Substitutions in a minibinder against a DinB family protein

A tyrosine on a helix of the target, a DinB family protein from Bacteroidota, lay against both the first and second helices of an 81-residue starting minibinder. All structures and binding outcomes here were computed, not measured.

Target sequence: MLPPKGTYPEYYENYIPLVKQSTVMEALHENKDETLSFFEAIPENMANHAYAEGKWTIKGVLSHIIDTERIFSYLALRFARKDYTQPLPYEQDDYVANAELEKRSLANMVAEFKTVRQASISLFASFSKEALERIGQTAAGKASVNAIGFTICGHSIHHINIVRERYLKNNFAV

Starting binder, the first incumbent: LREIVMAIHKYVVDEHPGQNLKAAFVVYEVTENPDIEFARRKLEELLEEVERKYGIDEELRRLLERFYEELKEDKRRRRGR

The first candidate carried V13H in helix 1. Binder Val13 had nestled against target Asn14, Tyr15 and His158, with a backbone hydrogen bond to His158. The predicted hold on the target was looser. No reliable bound arrangement emerged, but a larger, polar ring may suit this niche less well than compact valine.

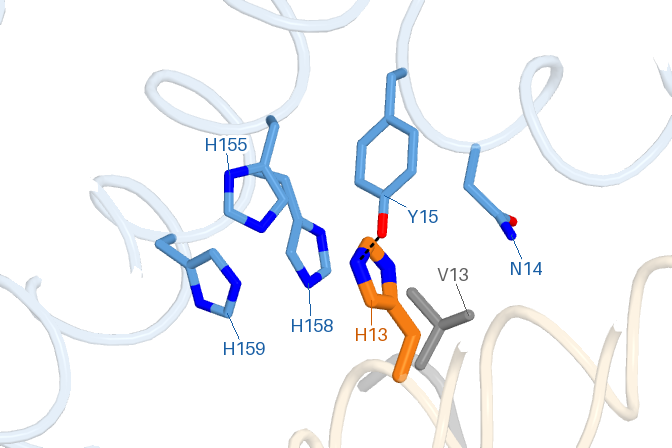
V13H near target Asn14, Tyr15 and His158, with the old side chain gray, the new one orange and target residues blue. Throughout, dashed lines are the polar contacts of just the one model drawn; some don't hold up in repeat predictions, and the text doesn't count them.

Next came G18Y, at a binder loop glycine that only grazed target Trp56, Gln92 and Asp93. This candidate was expected to bind about as well as the incumbent, which stayed. The tyrosine made a backbone hydrogen bond to target Gln92, and binder Arg2 and Met6 reached target Glu13. Losses may have offset these gains, including the hydrogen bond from binder His9 to target Asn14.

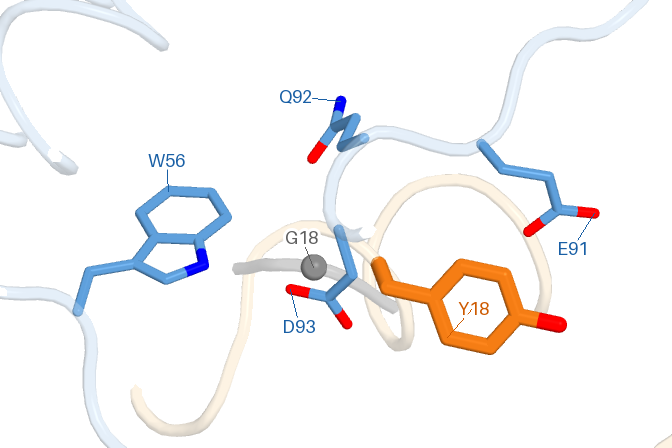
G18Y beside target Trp56, Glu91, Gln92 and Asp93.

Y28F and Y54E were tried together. Binder Tyr28 had rested on target Ala140 and Gly141, while binder Tyr54 hydrogen-bonded to target Asp93. The pair shifted computed binding unfavorably. The complex was too uncertain to give contacts. Glutamate could have been repelled by Asp93, though the hydroxyl lost at position 28 may also have mattered.

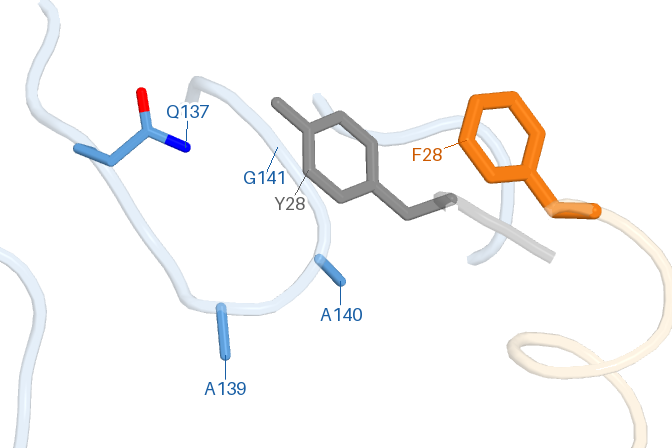
Y28F laid onto the incumbent's pose, near target Gln137, Ala140 and Gly141.

H9F and G18K replaced binder His9, which touched target Tyr11 and hydrogen-bonded to Asn14, and the lightly engaged loop glycine. The modelled grip loosened, and the binder could not be placed with confidence. Phenylalanine cannot make histidine's side-chain hydrogen bond, but any cost of that could not be separated from the lysine's effect.

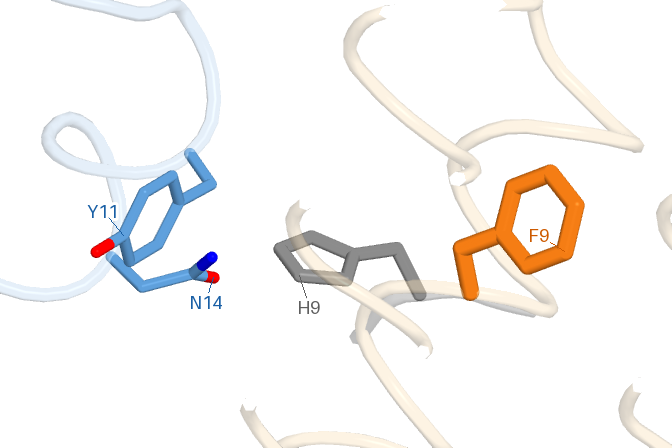
H9F superimposed on the incumbent's pose, with target Tyr11 and Asn14.

D14L came with A24M. Binder Asp14 had brushed target His158, Ile162 and Arg166, and binder Ala24 sat against target Tyr11. With both in place, the candidate was predicted to bind worse. Its position on the target was unresolved. Methionine may have crowded Tyr11, or removing a negative charge near Arg166 may have hurt.

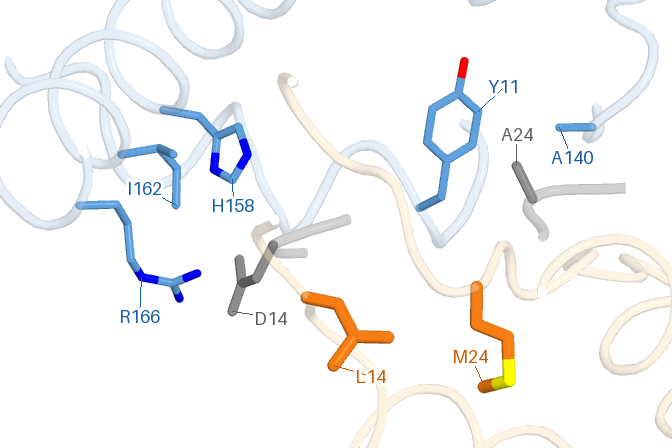
D14L and A24M laid onto the incumbent's pose, with target Tyr11, His158, Ile162 and Arg166.

N20S shortened a helix 2 residue that had hydrogen-bonded to target Tyr15. It moved predicted binding favorably, and the candidate became the incumbent. Ser20 bonded to target Gln92 instead, while binder Gln19 lost its hydrogen bond to target Asp93. A shorter polar side chain perhaps fitted this spot more easily while still finding a partner.

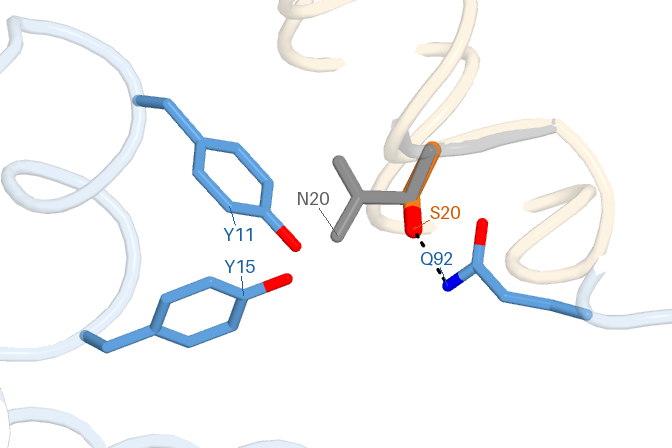
N20S among target Tyr11, Tyr15 and Gln92.

M6Y and E15K were added to that design. Binder Met6 had leaned on target Glu10, and binder Glu15 formed salt bridges with target Lys55 and Arg166. The computed hold weakened. Tyr6 still met Glu10 and Lys15 kept a backbone hydrogen bond to Lys55, but the salt bridges disappeared, as did that between binder Arg2 and target Glu10. Reversing a charge beside basic residues was a likely cause, though it was not tested alone.

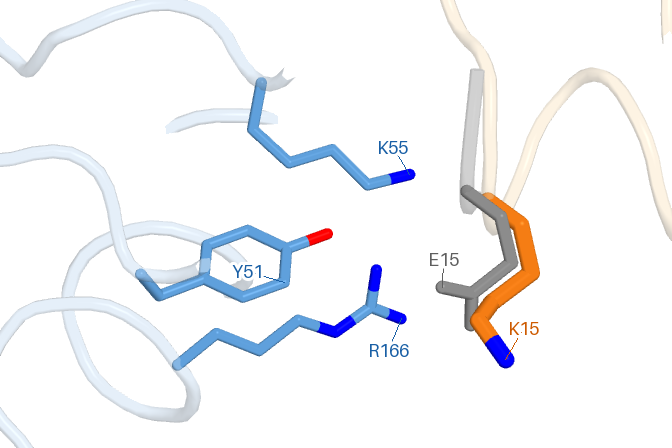
E15K facing target Tyr51, Lys55 and Arg166.

L21K and A24S both fell in helix 2. Binder Leu21 had lain against target Tyr90 and Gln92, with a backbone hydrogen bond to the latter, and binder Ala24 against target Tyr11. This candidate was expected to bind far worse than the incumbent. No dependable complex was obtained. Both substitutions put polar groups at nonpolar contacts, where shedding water was probably costly.

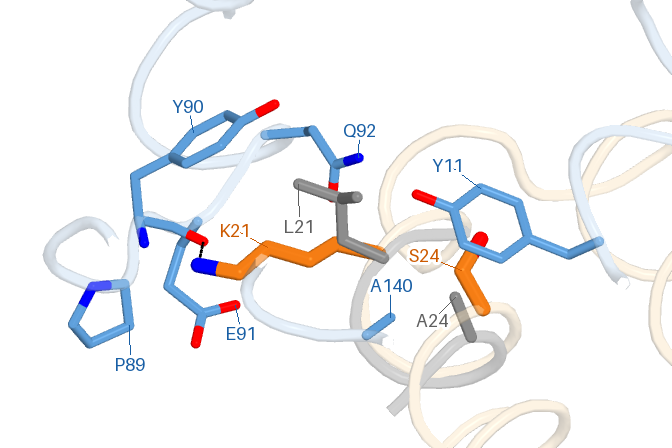
L21K and A24S with target Tyr11, Tyr90 and Gln92.

E15K was then paired with L21E, altering the binder's partner for target Lys55 and Arg166 and its contact with target Tyr90 and Gln92. Modelled binding shifted sharply for the worse, leaving no trustworthy pose. The drop exceeded that of the earlier E15K candidate, which suggested, without isolating it, that position 21 tolerated charge poorly.

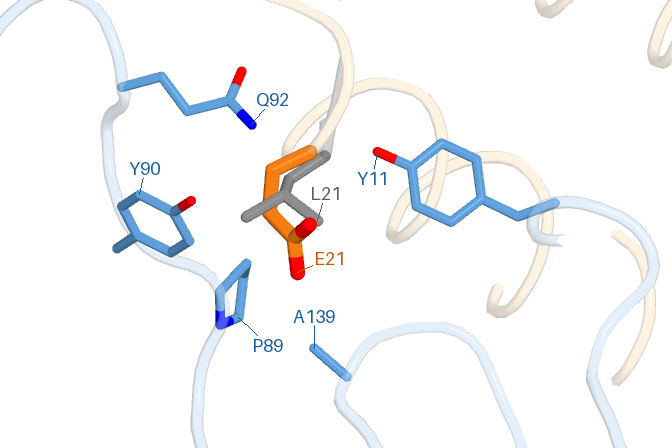
L21E near target Tyr11, Tyr90 and Gln92.

G18Y with Y28A changed the binder glycine near target Trp56 and the ring covering target Ala140 and Gly141. The predicted hold was looser. Tyr18 now lay against target Lys55 and Trp56 and hydrogen-bonded to Tyr167, but binder Glu15 lost its salt bridges and binder Pro17 left Trp56. Ala28 retained only Ala140. Either the disturbed loop contacts or the missing ring could have been responsible.

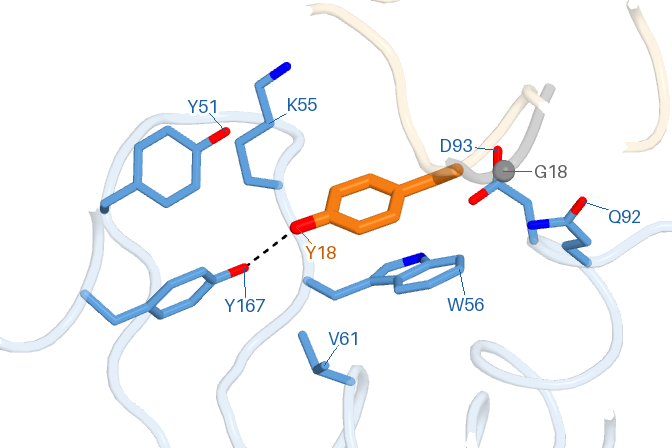
G18Y with target Lys55, Trp56 and Tyr167.

G18T alone replaced the same glycine, which skimmed target Trp56, Gln92 and Asp93. With threonine there, the binder was predicted to bind far worse. There was no credible complex to explain why. Since tyrosine alone had been tolerated in the starting design, size seemed an insufficient reason, and threonine's branching next to the backbone may have strained the loop.

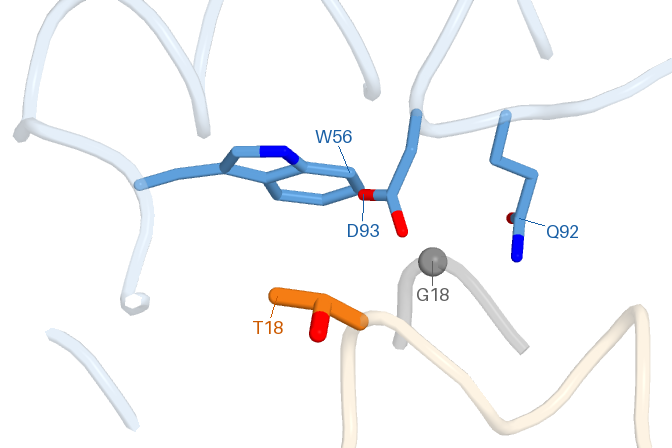
G18T beside target Trp56, Gln92 and Asp93.

F25V was combined with I56V. Binder Phe25 made only glancing contact with target Ala139 and Ala140 in the incumbent, and binder Ile56, in a loop, had no lasting target partner. The pair shifted computed binding strongly for the better and was carried forward. Val25 settled on Ala139, while Val56 still made no steady contact. Binder Met6 gained target Glu13 and binder His9 gained target Glu10, although binder Arg2 approached the like-charged target Lys5. Removing the bulky ring may have let the binder seat better, but a contribution from I56V could not be excluded.

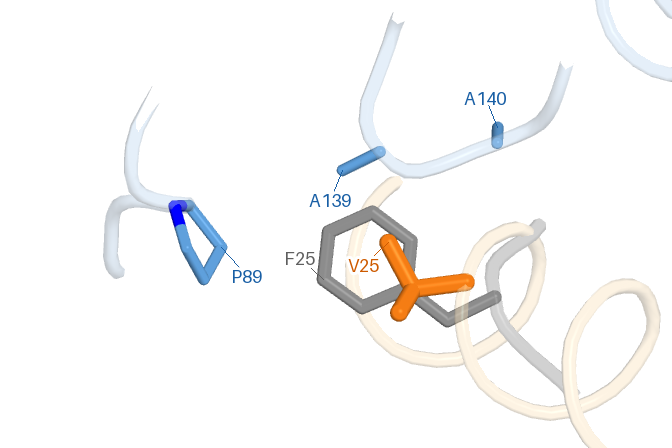
F25V opposite target Pro89, Ala139 and Ala140.

V5R and V25A followed. Binder Val5 had scarcely reached target Glu10, and binder Val25 rested on target Ala139. The modelled hold tightened, making this candidate the incumbent. Arg5 formed a salt bridge with Glu10, Ala25 kept its contact with Ala139, and binder Leu21 now met target Tyr11. The added charge pair and the smaller side chain could each have helped.

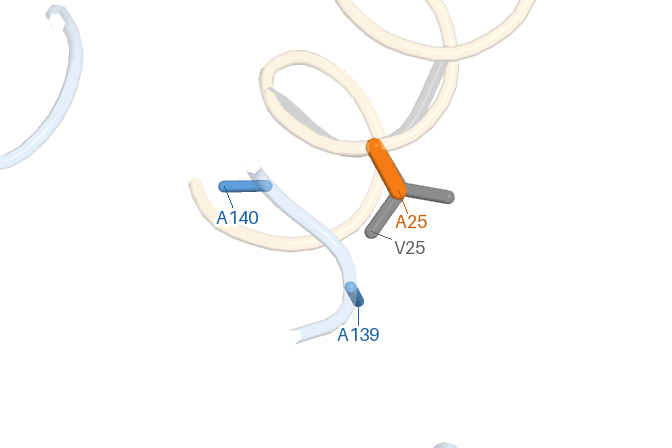
V25A with target Ala139 and Ala140.

H9M replaced a binder histidine that by now lay against target Glu10 and Tyr11. The candidate was expected to bind about the same, and the incumbent kept its histidine. Met9 touched the same residues, and binder Arg2 was no longer close to target Lys5. In this design, position 9 seemed mainly to supply packing, which either side chain could provide.

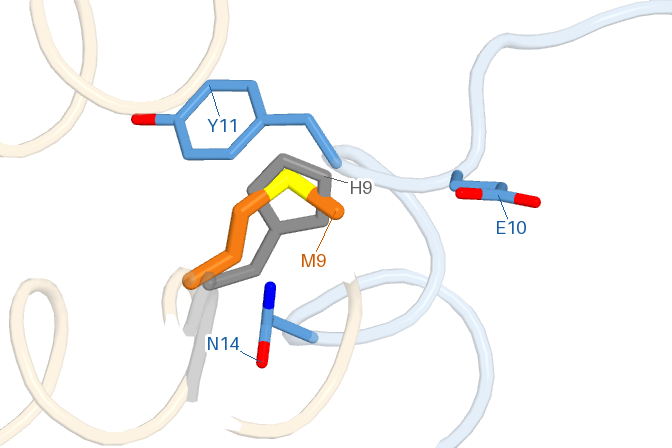
H9M near target Glu10, Tyr11 and Asn14.

V13F was tried with K22R. Binder Val13 had sat among target Tyr11, Asn14, Tyr15 and His158, and binder Lys22 formed a salt bridge with target Glu91. Together they shifted predicted binding very unfavorably. Arg22 preserved the bridge, while Phe13 lost Tyr11, kept the other neighbors and made a backbone hydrogen bond to His158. These contacts hardly explained so large a drop, though crowding at position 13 would also fit the V13H result.

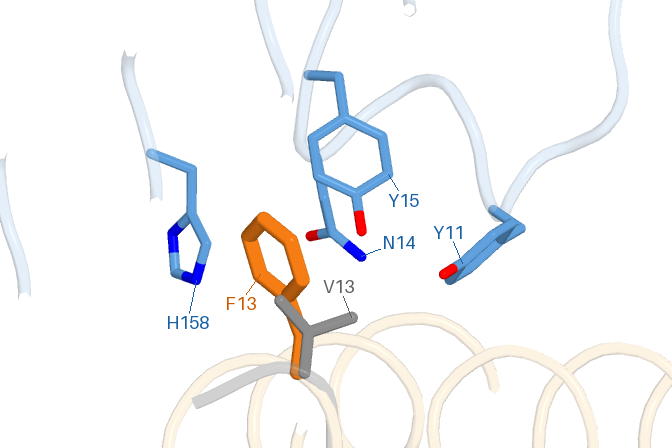
V13F among target Tyr11, Asn14, Tyr15 and His158.

The best design overall carried V5R, N20S, F25A and I56V relative to the start. It ranked far above the starting binder in predicted binding, and its interface was modelled with confidence.

Final sequence: LREIRMAIHKYVVDEHPGQSLKAAAVVYEVTENPDIEFARRKLEELLEEVERKYGVDEELRRLLERFYEELKEDKRRRRGR

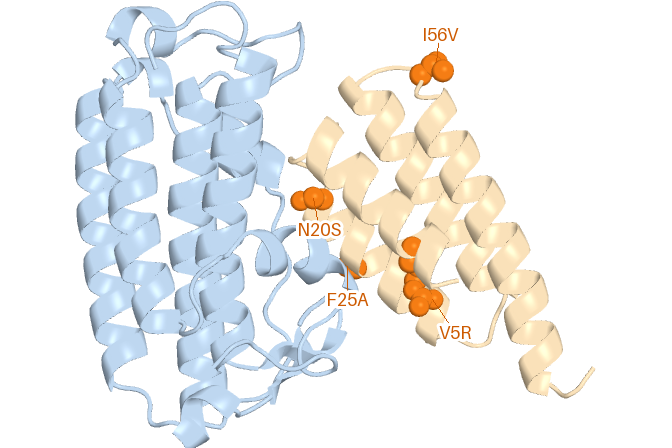
The final complex, with the target pale blue, the binder pale orange and side chains that differ from the start as orange spheres.

The predictions favored compact binder side chains around target Tyr11: valine at 13, alanine at 24, and serine at 20, which in the final model hydrogen-bonded to both Tyr11 and Gln92 of the target. Beside them they favored nonpolar leucine at 21 against target Tyr90, a small residue at 25 facing target Ala139, and tyrosine at 28, covering target Ala140 and Gly141 and hydrogen-bonding to Gln137. Position 9 accepted histidine or methionine. Complementary polar groups completed the interface, with binder Arg2 and Arg5 meeting target Glu10, binder Glu15 meeting target Arg166, binder Lys22 meeting target Glu91, and binder Tyr54 meeting target Asp93.

The predictions argued against rings at binder position 13, threonine in place of Gly18, positive charge at 15, either charge at 21, and larger or polar residues at 24. Of these preferences, only those at 9, 13, 18 and 20 had support from single substitutions, and the rest were inferred from paired changes and modelled contacts.